Mutating a minibinder against housefly glutathione S-transferase 3

The starting design was an 89-residue helical minibinder, set against the C-terminal domain of glutathione S-transferase 3 from Musca domestica. Every structure and outcome here is a model's prediction, not an experimental result.

Target: CPKKRALINQRLYFDMGTLWKSYADYTYPQFRENKPADPELFKKFESALEFLNIFLSQSKYAAGQTMTLADLAILASVSTFDVVQMDLSKYEHILRWYNMLKDTAPGAAENWAGCLEMKKYF

Starting design: MSLREFFDPDDPEQRMFYEPKLGPIVKGALAEFDPEIRAQLVEFLRDFVAFFLGKDYDVDVEKMSDEERKELARELWEELEKFFEEKSR

Computed backbone of the complex, before any changes:
Amino acid sequence: CPKKRALINQRLYFDMGTLWKSYADYTYPQFRENKPADPELFKKFESALEFLNIFLSQSKYAAGQTMTLADLAILASVSTFDVVQMDLSKYEHILRWYNMLKDTAPGAAENWAGCLEMKKYF
Amino acid sequence: MSLREFFDPDDPEQRMFYEPKLGPIVKGALAEFDPEIRAQLVEFLRDFVAFFLGKDYDVDVEKMSDEERKELARELWEELEKFFEEKSR
Repeated sequence: CPKKRALINQRLYFDMGTLWKSYADYTYPQFRENKPADPELFKKFESALEFLNIFLSQSKYAAGQTMTLADLAILASVSTFDVVQMDLSKYEHILRWYNMLKDTAPGAAENWAGCLEMKKYF
Repeated sequence: MSLREFFDPDDPEQRMFYEPKLGPIVKGALAEFDPEIRAQLVEFLRDFVAFFLGKDYDVDVEKMSDEERKELARELWEELEKFFEEKSR
């Protein structure tokens, strides 16, 4: 279905270009350049989490009512936020979705192992 | 949407952030039994291979069998892994 494919692609680009990008922009200067945390970059990251929470308020999965590649991509991002112990408590729809998938999604064990390896850089 | 609006392919630190993220996506999609997710994976990886390696795969994913999709996804991922390993040294 072209409409479903377009939504999946939009969510993949949101993950890469907004959600993950804002996290990387916030963290890269701190861990690779020894710069202090930038609160404006953190606000951009929080805005991306708010968009994700809205998307997940509107559907069971990231791109609708069935699991797609978008869920696997966004799960990798949110798992990274979890492993570095970010406080996600105010994002109830992200938490619902994440708790549904974190242990049961295809590749969940490999995903968490990858998050633990990435954590070594932080 | 253009990856260049968000990424600098010549910055090795940016590449290091994306390599660990992509591996679980690939493994999860290959483990899934839904052929539609594997079609999504091939298209996704093709974008990354074009972006990082400059290689353009001209394939019609909709006409590929599920086994062809799995084999191409593995091939695309292997090329990206080799690229990331070389740039991480």

The binder met the target with its opening loop and first two helices. On its first helix, Phe17 lay against target Trp20, Ala24 and Tyr28, while Lys21 formed a salt bridge with target Asp15 and hydrogen bonds to Ser77 and the Ala73 backbone. On its second, Phe44 rested on target Leu12, Met16 and Leu69, and Glu43 paired with target Arg5.

The first variant changed methionine 16 to phenylalanine, lysine 21 to glutamate and leucine 41 to methionine, and was predicted to bind far worse. The model could not place it reliably. Putting an acid where the lysine had paired with target Asp15 was the likeliest cause, though not an isolated one.

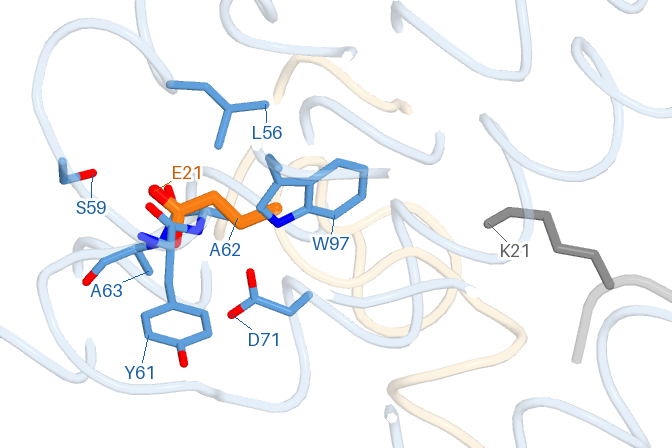
Lysine 21 to glutamate, overlaid on the earlier pose, with the old side chain gray, the new orange and target residues including Tyr61, Asp71 and Trp97 blue. In every panel, a dashed line is a polar contact in that particular model; the text counts only contacts that most of the models share.

With phenylalanine 6 to tryptophan and phenylalanine 44 to methionine, the predicted verdict was a large impairment. In the opening loop, Trp6 traded target Gly17 and Lys21 for Tyr13. Met44 reached only target Leu69, suggesting that a flexible chain covered this hydrophobic patch less well than a ring.

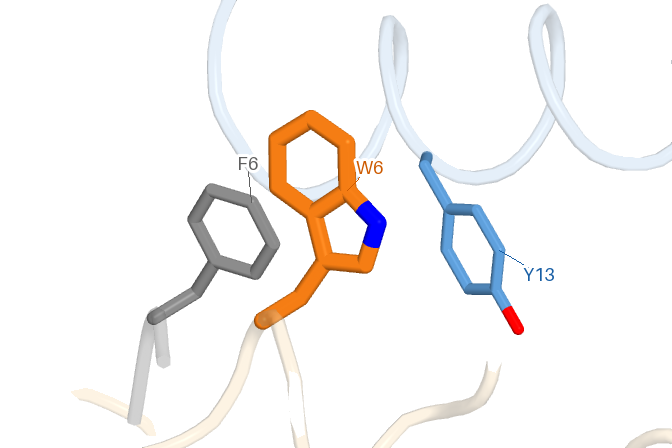
Phenylalanine 6 to tryptophan by target Tyr13, with the old binder overlaid on the new pose.

Phenylalanine 17 to leucine with lysine 27 to phenylalanine gave the target a much looser predicted partner. On the first helix, Leu17 had only a backbone hydrogen bond to target Trp20, and Phe27 gave up the lysine's contact with target Glu110. The whole binder shifted, obscuring each mutation's part.

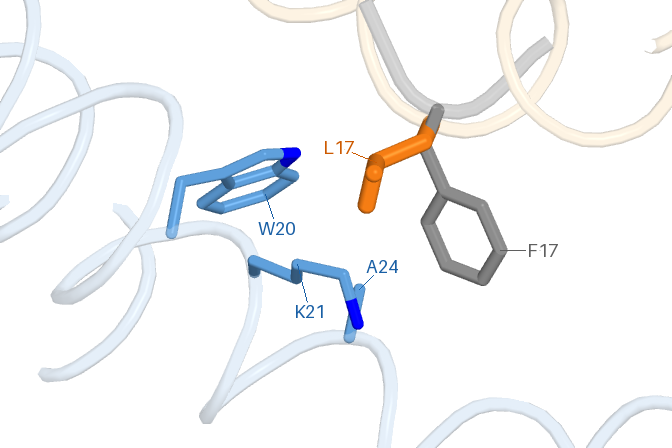
Phenylalanine 17 to leucine by target Trp20, Lys21 and Ala24, with the old binder overlaid on the new pose.

Methionine 1 to glutamine with glutamate 32 to serine rendered the binder stickier in the prediction, and both were carried forward. Gln1 only grazed target Tyr13, where methionine had packed, and Ser32, in the loop after the first helix, stayed on target Pro106. These contacts did not explain the gain.

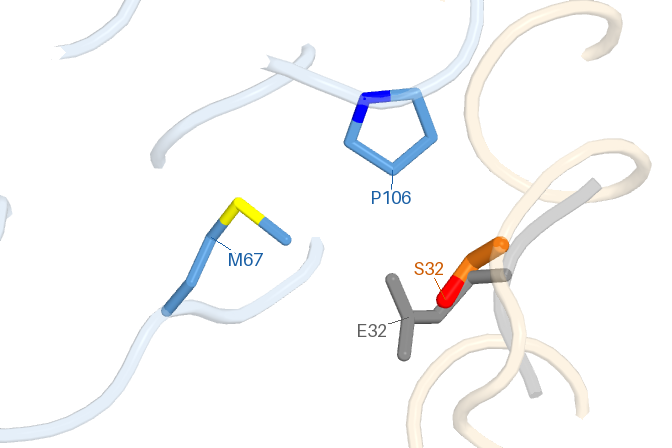
Glutamate 32 to serine by target Met67 and Pro106.

Leucine 3 to glycine, glutamate 43 to lysine and arginine 46 to histidine placed predicted binding below the best design so far. Gly3 lost the leucine's packing on target Tyr13, and Lys43 put a positive charge beside target Arg5 in place of a salt bridge. Either could have hurt. Position 46 made no lasting contact before or after.

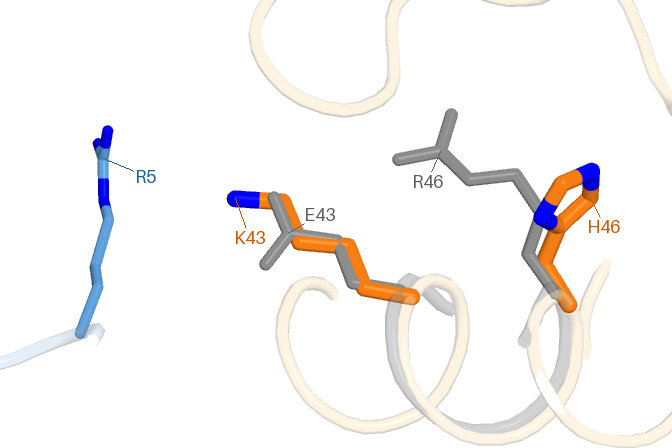
Glutamate 43 to lysine and arginine 46 to histidine, with target Arg5.

Lysine 21 to arginine with glutamine 40 to tryptophan made for a far worse predicted binder. Arg21 still paired with target Asp15 but lost the hydrogen bond to the Ala73 backbone. On the second helix, Trp40 added packing on target Arg5 but lost the bond to the Leu69 backbone. Extra bulk apparently could not replace well-placed donors.

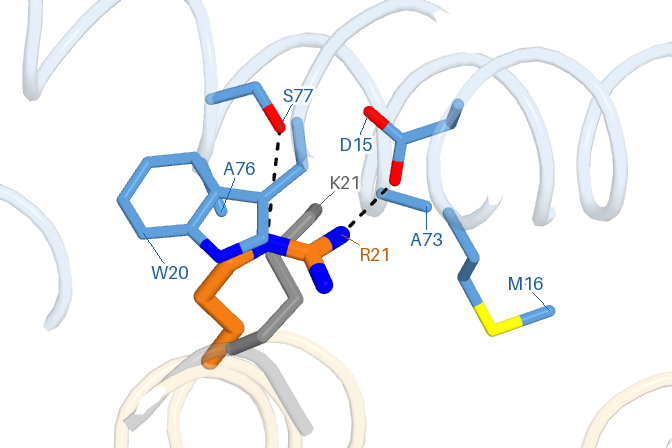
Lysine 21 to arginine among target Asp15, Trp20, Ala73 and Ser77.

For the variant with phenylalanine 6 to tyrosine and serine 32 to valine, predicted binding was worse. Tyr6 still touched target Gly17 and Val32 target Pro106, leaving no evident cause.

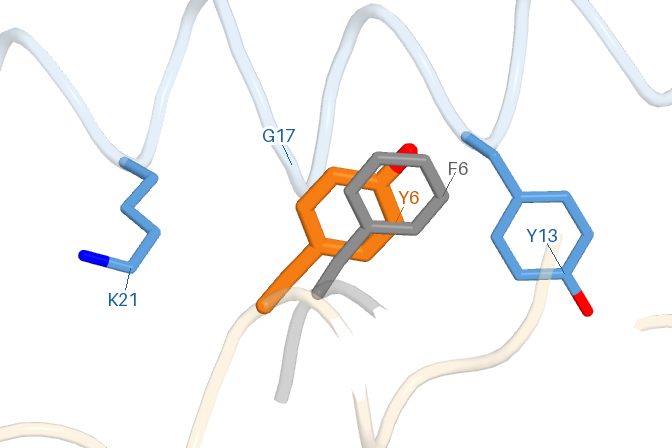
Phenylalanine 6 to tyrosine by target Tyr13, Gly17 and Lys21.

When phenylalanine 7 to tryptophan, glycine 28 to methionine and phenylalanine 48 to methionine were introduced, the predicted verdict was improvement, and all were kept. On the first helix, where glycine had hardly reached the target, Met28 nestled against its Leu72, Ala76, Pro106, Gly107 and Asn111. Trp7 added a hydrogen bond to the target's Met16 backbone and packing on its Trp20 and Lys21, while Met48 drew back from that Met16. Filling space at 28 plausibly helped, but Trp7 may have too.

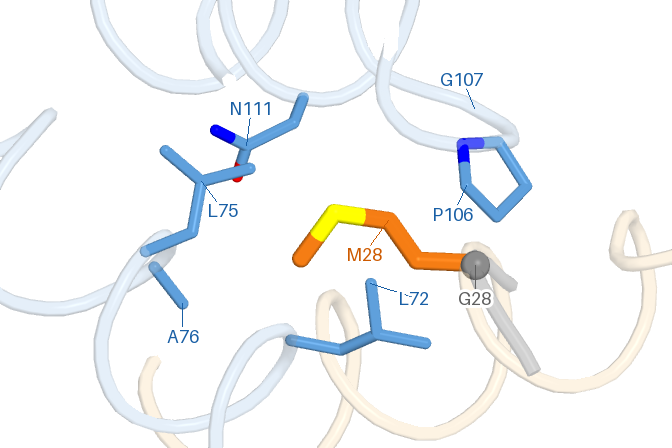
Glycine 28 to methionine among target Leu72, Ala76, Pro106 and Asn111.

Phenylalanine 17 to leucine with isoleucine 25 to valine left the target a roughly unchanged partner in the model, and neither was kept. Leu17 preserved packing on target Ala24 and Tyr28, so a ring seemed dispensable here. The shorter Val25, also on the first helix, held target Ala73 but lost Leu69.

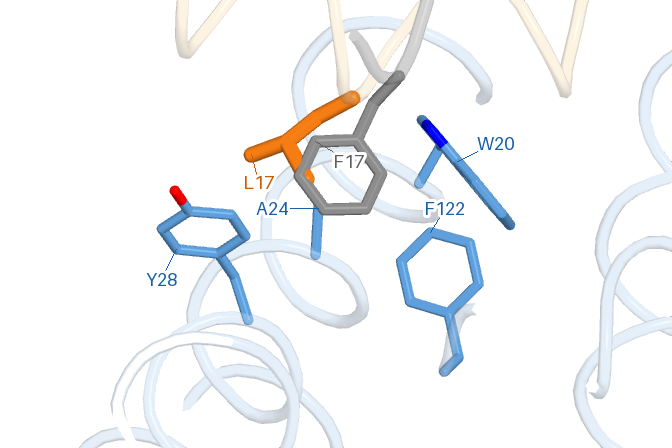
Phenylalanine 17 to leucine by target Trp20, Ala24 and Tyr28.

Methionine 28 to phenylalanine with phenylalanine 44 to leucine rendered the binder far less sticky in the prediction. Phe28 added target Leu75, while Leu44 let go of target Leu12. A rigid ring may have fitted poorly at 28, or leucine may have been too short at 44.

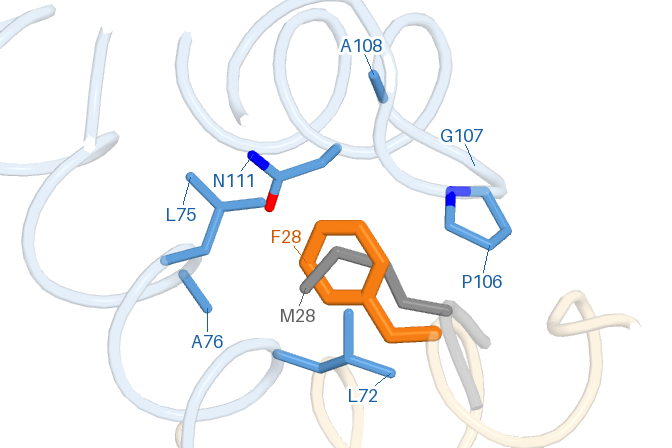
Methionine 28 to phenylalanine among target Leu72, Leu75, Pro106 and Asn111.

Phenylalanine 17 to leucine, serine 32 to leucine and leucine 41 to isoleucine put predicted binding far below the best design so far. Leu17 kept the ring's contacts, and Ile41 settled more closely on target Leu69. Leu32 reached target Leu72 while binder Met28 lost target Ala76 and Pro106, hinting that the larger loop residue crowded its neighbour.

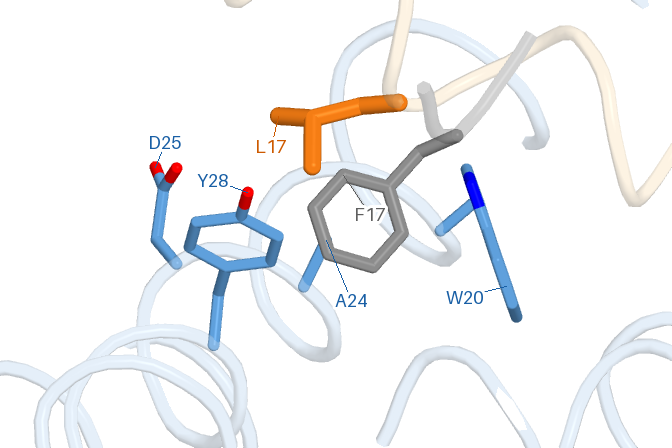
Phenylalanine 17 to leucine by target Trp20, Ala24, Asp25 and Tyr28.

Leucine 3 to phenylalanine with methionine 28 to tyrosine made for a much worse predicted binder. Phe3 added target Tyr13 to Met16. Tyr28 on the binder lost target Ala76 but gained Leu75, Ala105, Ala108 and a hydrogen bond to Asn111. Broader contact did not mean better fit, perhaps because a ring again strained this pocket.

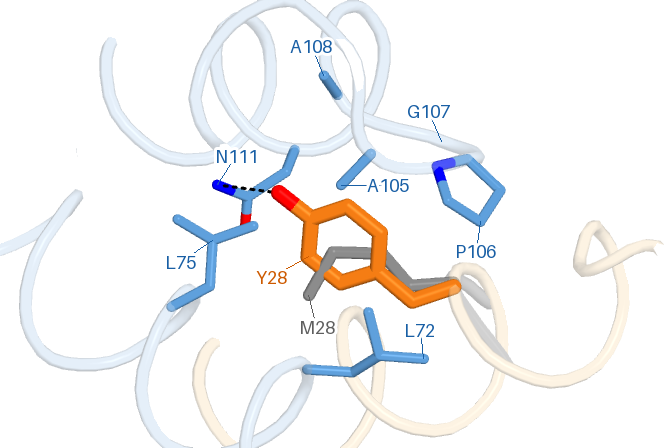
Methionine 28 to tyrosine among target Leu72, Leu75, Pro106 and Asn111.

For the variant with leucine 3 to isoleucine, alanine 29 to glycine and glutamate 85 to aspartate, predicted binding was about the same, and none was retained. Ile3 came off target Met16, position 29 still just brushed target Leu69 and Leu72, and position 85, on the third helix, stayed clear. All seemed peripheral.

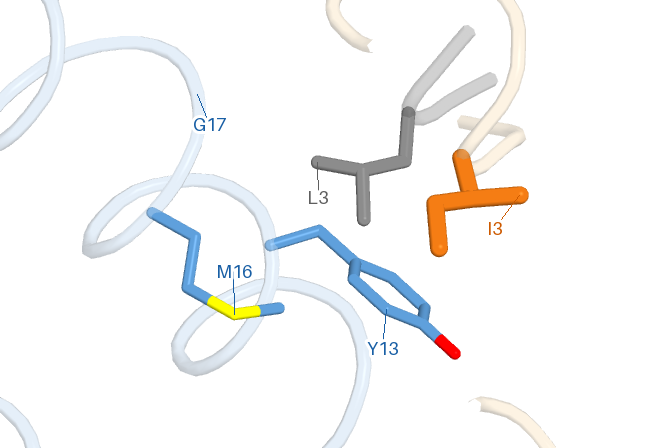
Leucine 3 to isoleucine by target Tyr13, Met16 and Gly17.

With phenylalanine 6 to valine alone, the predicted verdict was improvement, and it was carried forward. Val6 kept target Gly17 and added Lys21. Binder Phe17 also settled on target Trp20, and binder Leu41 on target Leu69, so a smaller loop residue may have let the helices seat better.

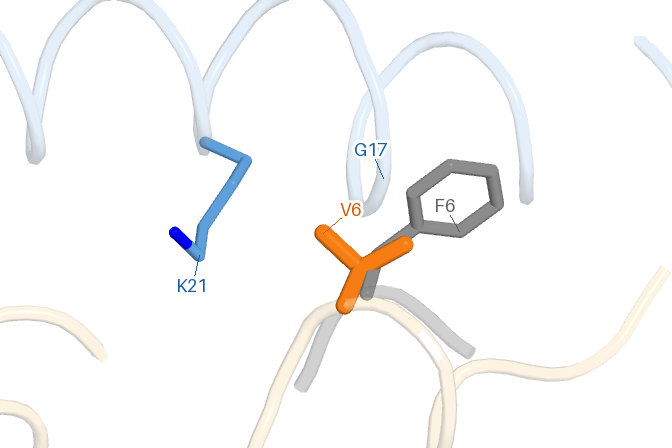
Phenylalanine 6 to valine by target Gly17 and Lys21.

Serine 2 to aspartate, proline 24 to alanine and phenylalanine 51 to glutamine gave the target a tighter predicted partner, and all were kept. Asp2 stayed clear, Gln51 grazed target Tyr13, and Ala24 touched target Ala76 more lightly than proline had. Binder Val6 moved onto target Tyr13 and Met16. Removing a proline may have eased the first helix, but direct contacts explained little.

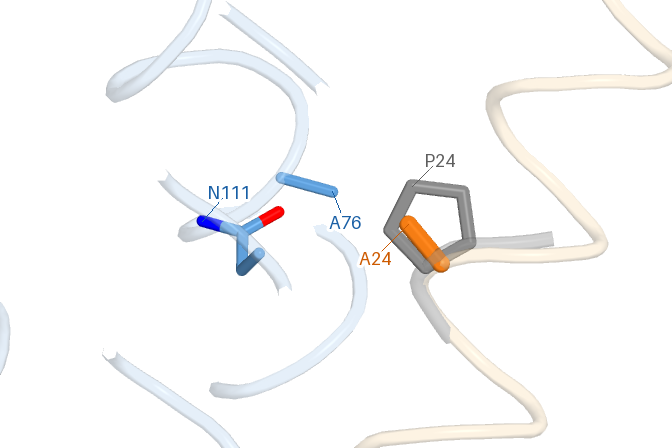
Proline 24 to alanine by target Ala76 and Asn111.

Glutamate 13 to arginine, phenylalanine 17 to leucine and phenylalanine 44 to proline rendered the binder far less sticky in the model. Arg13 exchanged a hydrogen bond to target Tyr28 for a salt bridge with target Glu33, and Leu17 lost packing on target Trp20, Tyr23 and Thr27. Pro44 left the hydrophobic patch altogether and could have disrupted the second helix, making it the chief suspect.

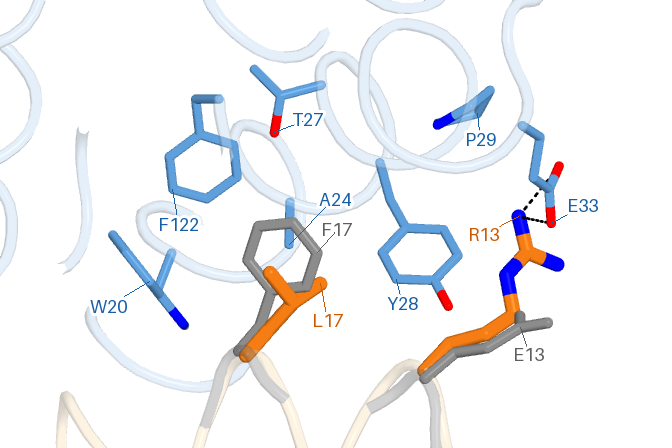
Phenylalanine 17 to leucine and glutamate 13 to arginine by target Trp20, Tyr28 and Glu33.

Phenylalanine 17 to tyrosine with tyrosine 18 to glutamine placed predicted binding about level with the best design so far, which stood. Tyr17 still covered target Trp20, Ala24 and Tyr28. Gln18 shed the ring's packing but kept its hydrogen bond to the target's Met16 backbone, perhaps the more useful contact.

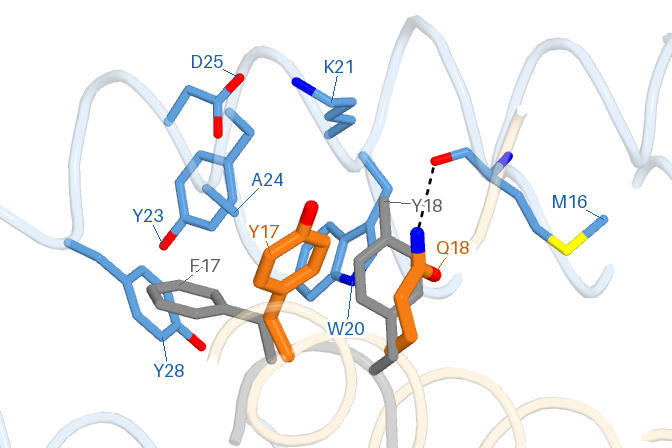
Phenylalanine 17 to tyrosine and tyrosine 18 to glutamine by target Met16, Trp20 and Tyr28.

The overall best design carried Gln1, Asp2, Val6, Trp7, Ala24, Met28, Ser32, Met48 and Gln51. It was predicted to bind far better than the start, with a confidently modelled interface.

Final design: QDLREVWDPDDPEQRMFYEPKLGAIVKMALASFDPEIRAQLVEFLRDMVAQFLGKDYDVDVEKMSDEERKELARELWEELEKFFEEKSR

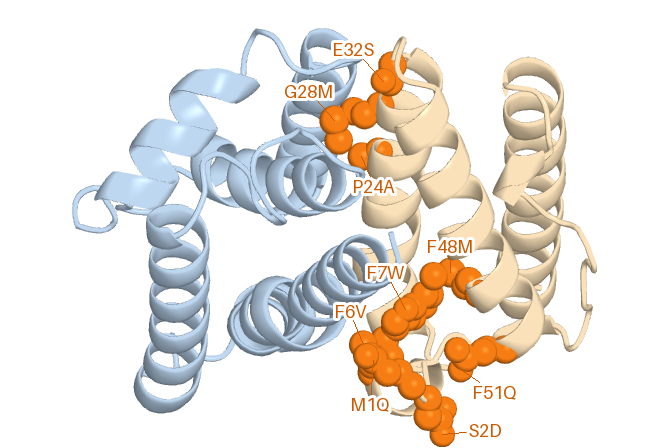
The final complex, with the target pale blue, the binder pale orange and side chains that differ from the start as orange spheres.

For this target, the predictions favor a binder with lysine at 21 to meet target Asp15, Ala73 and Ser77, phenylalanine at 44 over target Leu12, Met16 and Leu69, and a flexible methionine at 28 between target Leu72 and Asn111. They also favor glutamine at 40 for the target's Leu69 backbone, an acid at 43 facing target Arg5, and small residues at 6 and 32. Position 17 suits a sizeable side chain along target Ala24 and Tyr28, with phenylalanine, tyrosine and, in one variant, leucine all serving. They disfavor replacing binder Lys21 or Phe44, rings at 28, a positive charge at 43 and added bulk at 6, 32 or 40. Only the valine at 6 was tested alone, so the other preferences remain inferences from combined mutations.